The target is a peptidyl-prolyl cis-trans isomerase from Gammaproteobacteria.

Target sequence: MTTTALAAESSVTELKTIDTKVGDGAKATPGTRVTVDYTGWLYDPAAKDHHGRKFDSSRDRGEPISFELGFGRVIEGWDRGISGMRVGGRRELIIPADMAYGAQGQGQSIPPNAPLIFDVELEDVLQ

Starting minibinder sequence: MREEDRRIFRMFLRMAREDPEMAAEVIEYMRRRVQEDDPDLARELLEAREAYVEALRRSPEAAFEVLLSPEFQELFERFLEAMGPNRVL

Backbone model:
């Protein structure tokens, strides 16, 4: 038996946020339009920094994404986890599957019931 | 109300409980967002915001009761329908 299987099934039951840098700009709140850069990995408790397979990054596309925070434009872990960040900040989000893509997963990149980990950098807040 | 809409509404209610003044800002955003396309909904959202702010002067609990009313839930639902199901991530 490996430690990876045991840790993966029991270790991500709630959203966890860790500020890796606290910004000094405008605050991201529900009802604002935010612009972020991010990288997302499958959560793997046996991997370094829990970074399993990378499945997406805005930096690979060369432009950040923008959306209205708090209205379900993104997975629940983002709507809740980005709230309270300030522009210039950087935050790690560790997201249980039920606040991400759940039992369905997402295409071929995200399997069913997969917790996720993101590194998110808040670039801008409008409105 | 669809299941996804109900989840979003619950998320809004959680935020409003934690930060009642921010909830007023969210309602104002909703009003602005629909002003051009649905001015009747925008006017109703303006009135809802005014009722919410007036209740908040009395207490956070009074303000939260405004959000729990069937009238406000209907406005929130209509707003989500106006936004459409466009998911970014």
């Amino acid at each position: 038996m490996t430690t990876t299987a045991l840790a993966a099934e029991s270790s991500v039951t709630e959203l966890k946020t860790i500020d890796t840098k606290v910004g000094d700009g405008a605050k991201a709140t529900p009802g604002t339009r935010v612009t972020v850069d991010y990288t997302g990995w499958l959560y793997d408790p046996a991997a370094k920094d829990h970074h399993g397979r990378k499945f997406d990054s805005s930096r690979d596309r060369g432009e950040p994404i923008s959306f209205e925070l708090g209205f379900g434009r993104v997975i629940e872990g983002w709507d809740r986890g980005i709230s309270g960040m300030r522009v210039g900040g950087r935050r790690e989000l560790i997201i249980p599957a039920d606040m991400a893509y759940g039992a369905q997963g997402q295409g071929q990149s995200i399997p069913p019931n997969a917790p996720l980990i993101f590194d998110v950098e808040l670039e801008d807040v409008l409105q | 109300m669809r299941e996804e809409d109900r989840r979003i509404f619950r998320m809004f209610l959680r935020m409003a409980r934690e930060d009642p003044e921010m909830a007023a800002e969210v309602i104002e955003y909703m009003r602005r967002r629909v002003q051009e396309d649905d001015p009747d909904l925008a006017r109703e959202l303006l009135e809802a915001r005014e009722a919410y702010v007036e209740a908040l002067r009395r207490s956070p609990e009074a303000a939260f009761e405004v959000l729990l009313s069937p009238e406000f839930q209907e406005l929130f639902e209509r707003f989500l329908e106006a936004m459409g199901p466009n998911r970014v991530l």

Every structure and effect reported here comes from a computer prediction, and none has been measured.

The first mutant has glutamine in place of binder Met83, in helix 5, and tryptophan in place of Gly84, in the following loop. Its predicted affinity is lower than that of the starting design. Met83 lies against target Phe71 and Arg73, whereas the more polar glutamine makes no lasting contact. Trp84 reaches both residues, but apparently does not compensate.

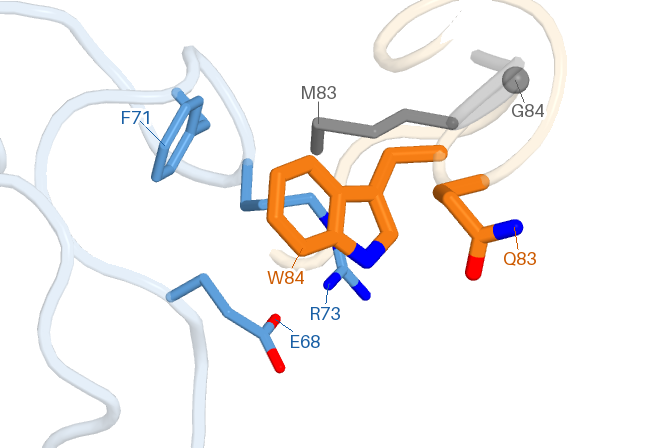
Tryptophan in place of Gly84 and glutamine in place of Met83 near target Phe71 and Arg73, with old side chains gray, new ones orange and target residues blue. Throughout, dashed lines are the polar contacts of just the one model drawn; some don't hold up in repeat predictions, and the text doesn't count them.

Isoleucine in place of Leu89, the binder's C-terminal residue, leaves computed binding essentially unchanged. Leucine sits among target Tyr38, Val74, Ile75 and Trp78, with backbone hydrogen bonds to Arg73 and Ile75. Isoleucine trades packing on Ile75 for Ile65 and keeps only the Ile75 bond. This hydrophobic pocket seems to accept either shape, and leucine stays.

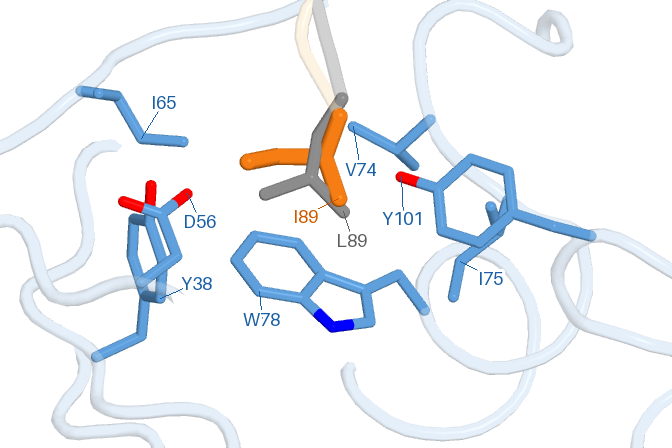
Isoleucine in place of Leu89 among target Tyr38, Ile65, Val74, Ile75 and Trp78.

Methionine in place of binder Tyr29, in helix 2, together with leucine in place of loop residue Arg87, is disfavored by the calculation. Originally, Tyr29 covers target Gly31, Glu68 and Phe71, while Arg87 rests against Arg73. The mutant cannot be positioned reliably on the target, so contacts offer no explanation.

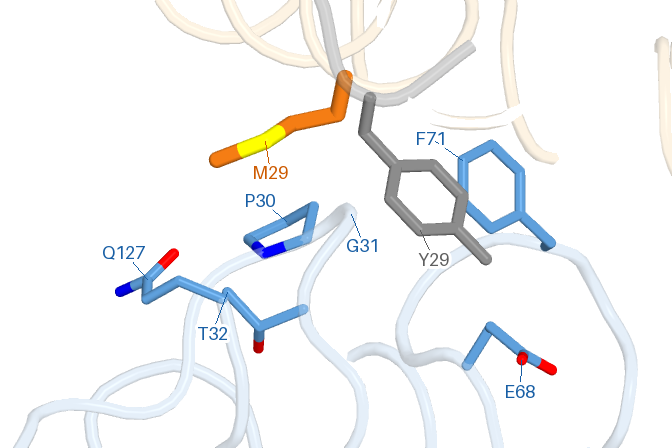
Methionine in place of Tyr29 near target Gly31, Glu68 and Phe71.

With aspartate in place of binder Arg14, in helix 1, and tyrosine in place of Phe76, in helix 5, computed binding goes up sharply. Arg14 puts a positive charge beside target Arg80, and aspartate turns that likely repulsion into a salt bridge. Tyr76 packs against target Phe71, which phenylalanine only grazes. Either change may contribute, and both are carried forward in the best design so far.

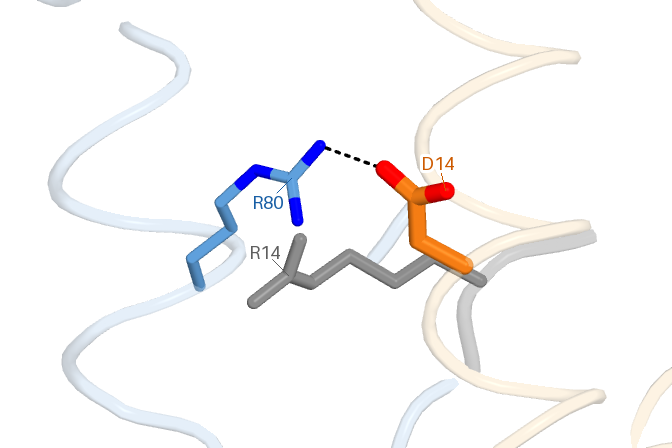
Aspartate in place of Arg14 beside target Arg80.

Asparagine in place of Val26, in binder helix 2, makes predicted affinity much lower. Valine spans target Pro30 and Phe71, but asparagine touches only Phe71, and a backbone hydrogen bond from binder Met83 to target Arg73 also disappears. A polar amide probably suits this nonpolar patch poorly.

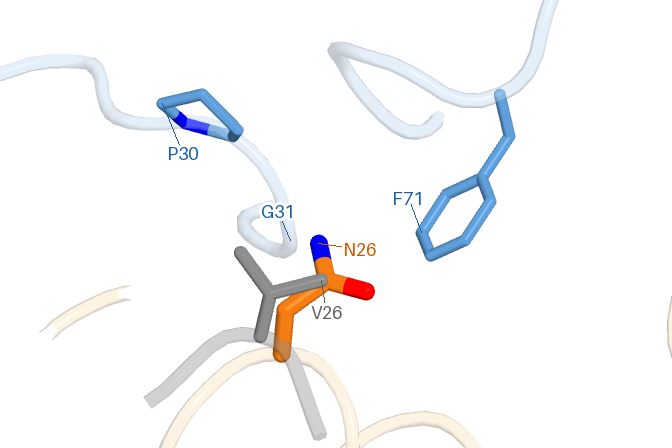
Asparagine in place of Val26 near target Pro30 and Phe71.

The next mutant carries asparagine in place of binder Arg33, in helix 2, and leucine in place of loop residue Pro85. Computed binding goes down. Although close to the like-charged target Arg73, Arg33 forms a salt bridge with Glu68, which the short, neutral asparagine loses. Leucine also gives up proline's marginal contact with Arg73. The lost bridge is a plausible cause, but is not tested alone.

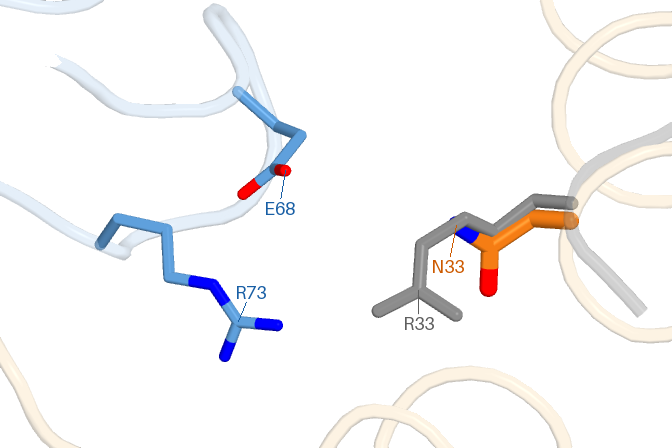
Asparagine in place of Arg33 near target Glu68 and Arg73.

Tryptophan in place of binder Asp14 is strongly disfavored by the calculation. The salt bridge with target Arg80 gives way to a glancing contact, suggesting that charge pairing matters more here than bulk.

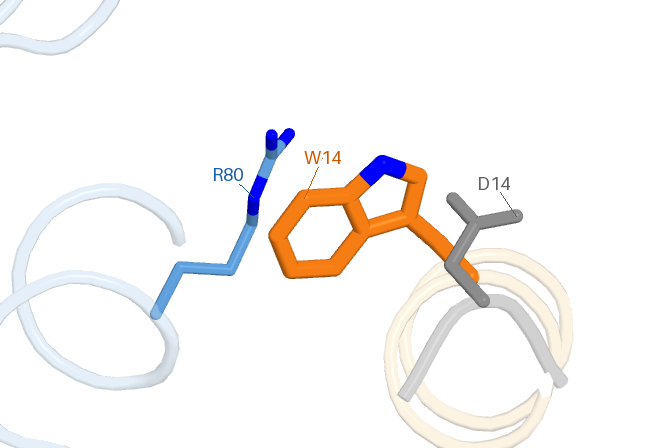
Tryptophan in place of Asp14 beside target Arg80.

For methionine in place of Phe79 and alanine in place of Leu80, both in binder helix 5, predicted affinity is far lower. Methionine still meets target Phe71, as Phe79 does, while alanine loses leucine's faint contact with it. So small a change in contacts hardly explains the drop, though weaker aromatic packing or a looser binder core might.

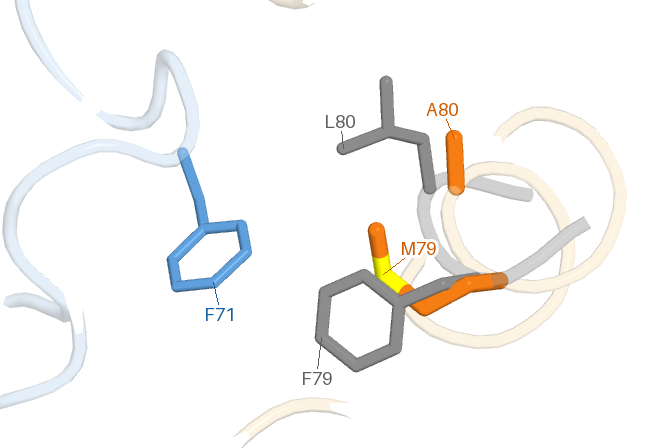
Methionine in place of Phe79 and alanine in place of Leu80 near target Phe71.

When the binder has arginine in place of Asp14 and glutamine in place of Arg87, computed binding goes down steeply. Arg14 finds a salt bridge with target Glu76, but again sets a positive charge against Arg80. In the loop, Arg87 lies along target Arg73, Val74 and Ile75, whereas the shorter glutamine only brushes Gly72, Arg73 and Val74. Both substitutions could be costly.

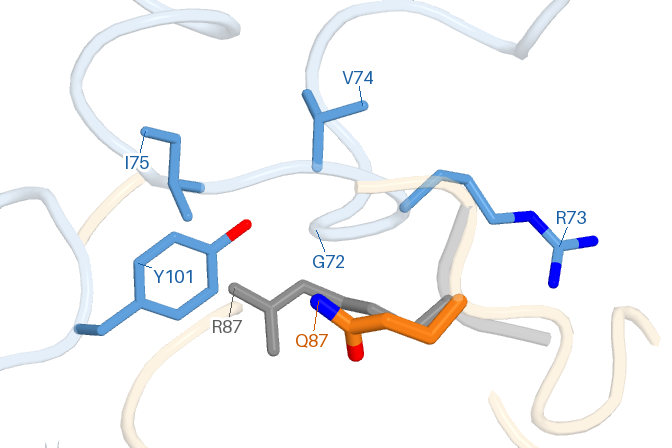
Glutamine in place of Arg87 near target Gly72, Arg73, Val74 and Ile75.

Methionine in place of binder Leu89 has no clear effect on predicted affinity. It keeps the backbone bond to target Arg73 and the packing on Val74 and Trp78, exchanging Tyr38 and Ile75 for Phe118. Binder Val88 loses contact with target Ile65. The pocket again appears tolerant of a similar-sized hydrophobic residue, and leucine is retained.

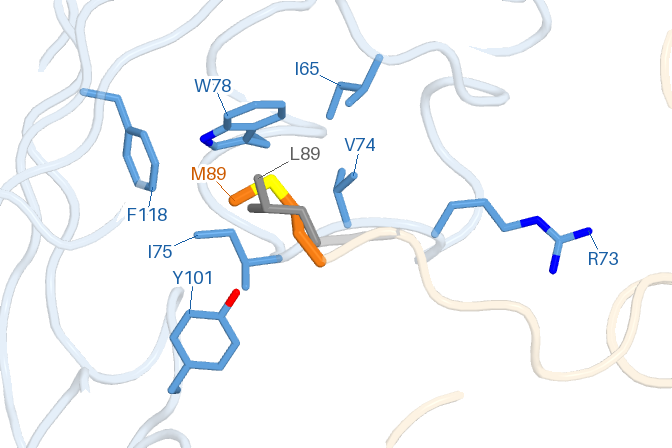
Methionine in place of Leu89 among target Val74, Trp78 and Phe118.

A mutant with leucine in place of binder Asp14 and leucine in place of Met22, in helix 2, is disfavored by the calculation. Leu14 has no steady partner, so the salt bridge to target Arg80 is gone. Residue 22 shifts from target Pro30 to Thr29, and binder Met15 loses its packing on Pro30.

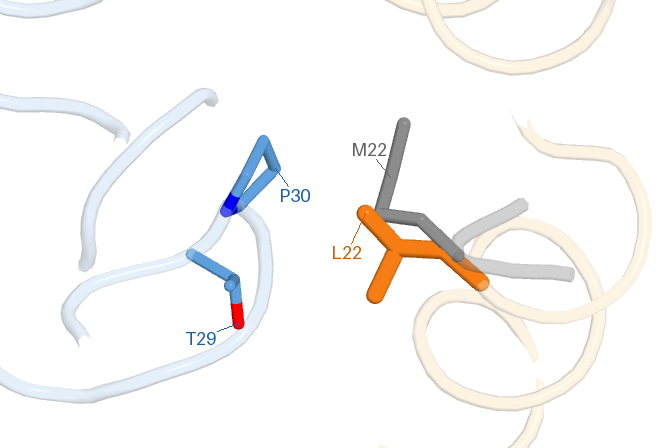
Leucine in place of Met22 near target Thr29 and Pro30.

With leucine in place of binder Met22 alone, predicted affinity is higher. The same shift from Pro30 to Thr29 occurs and Met15 again draws away from Pro30, while binder Met11 moves from target Gly70 to Glu76. These exchanges do not clearly explain the gain, but the result assigns the previous mutant's loss to the removal of Asp14. Leu22 joins the best design so far.

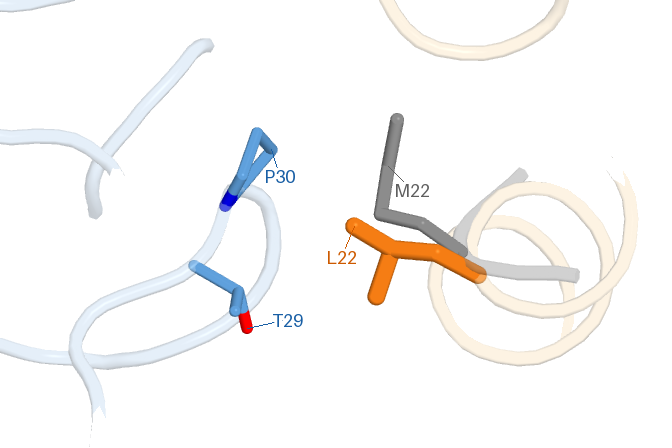
Leucine in place of Met22, as a single substitution, beside target Thr29 and Pro30.

Proline in place of binder Val26 is heavily disfavored by the calculation. It keeps target Pro30 but loses Phe71, and several helix 1 contacts rearrange. Proline may distort helix 2 and, like asparagine, it reaches only one of valine's two partners.

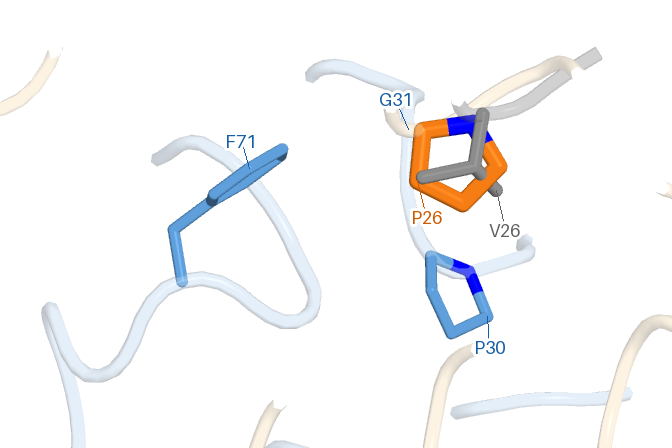
Proline in place of Val26 near target Pro30 and Phe71.

Combining glutamate in place of binder Asp14 with lysine in place of Leu89 gives lower predicted affinity. Glutamate preserves the bridge to target Arg80. Lysine keeps both backbone bonds and much of the packing, and adds a hydrogen bond to target Tyr38 and a salt bridge to Asp56. The cost of putting a charge in a hydrophobic pocket may outweigh these additions, although the longer acid at position 14 could also be responsible.

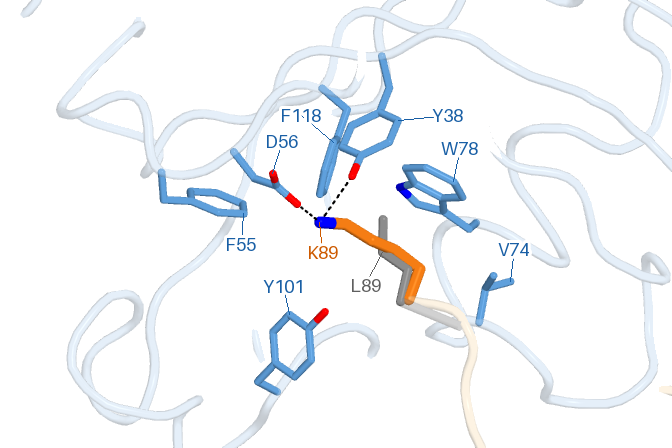
Lysine in place of Leu89 among target Tyr38, Asp56, Val74, Trp78 and Phe118.

With leucine in place of Ile8, in binder helix 1, computed binding goes down markedly. Both residues contact target Phe71 and Gly72, and binder Met11 merely shifts from target Glu76 back to Gly70. The contacts leave the large effect unexplained, though isoleucine's branching close to the backbone may fit this surface more closely.

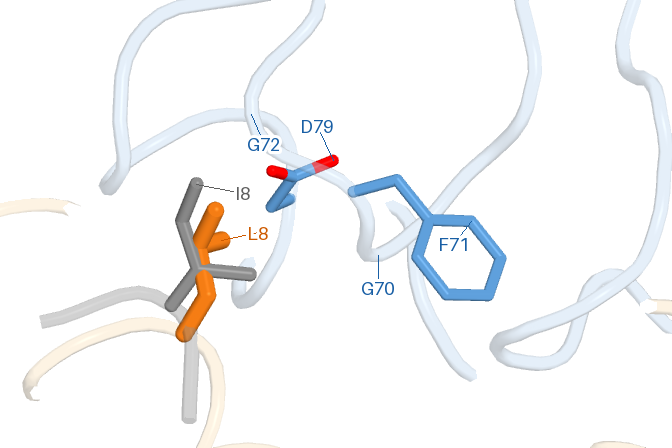
Leucine in place of Ile8 against target Phe71 and Gly72.

Tryptophan in place of Met15, also in binder helix 1, is favored by the calculation. Methionine makes only slight contact with target Pro30, whereas the broad indole ring meets Pro30, Gly70, Asp79 and Arg80. Binder Leu22 also gains contact with Pro30. The ring probably fills space that methionine leaves open, and the substitution is kept.

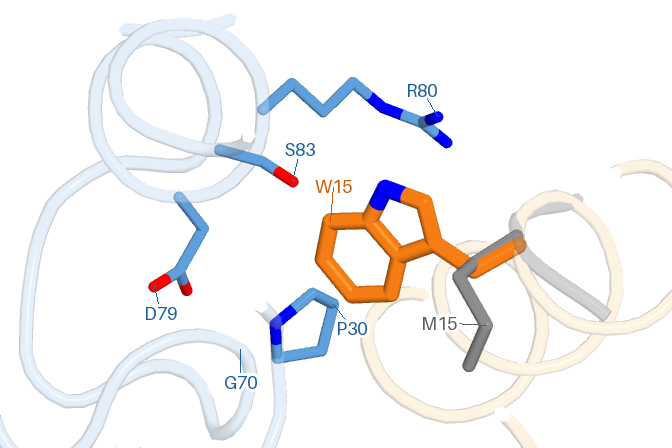
Tryptophan in place of Met15 among target Pro30, Gly70, Asp79 and Arg80.

This last mutant is the best design overall. It differs from the start by Asp14, Trp15, Leu22 and Tyr76, and has much higher predicted affinity and a confidently modelled interface.

Final sequence: MREEDRRIFRMFLDWAREDPELAAEVIEYMRRRVQEDDPDLARELLEAREAYVEALRRSPEAAFEVLLSPEFQELYERFLEAMGPNRVL

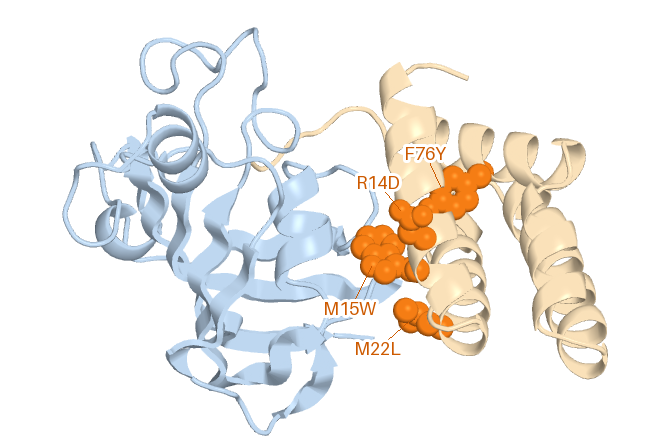
The final complex, with the target pale blue, the binder pale orange and side chains that differ from the start as orange spheres.

Against this target, the predictions favor close hydrophobic packing around its Phe71 and Pro30, supplied by binder Ile8, Val26, Tyr29, Met30, Phe79 and Met83. Ile8 and Val26 appear especially sensitive, while the evidence for Tyr29, Phe79 and Met83 comes only from double mutants. Beside this patch, the calculation prefers a large aromatic residue at binder position 15 and leucine at 22.

The favored charges complement the target's: aspartate at binder position 14 for Arg80, and probably arginine at 33 for Glu68. The binder's C-terminal loop forms backbone hydrogen bonds with target Arg73 and Ile75, and ends in a pocket where leucine, isoleucine and methionine fare about equally.

The predictions argue against an uncharged residue at position 14, asparagine or proline at 26, and even the conservative change to leucine at 8. Less certainly, they disfavor a positive charge at 14 or 89 and replacement of Arg87.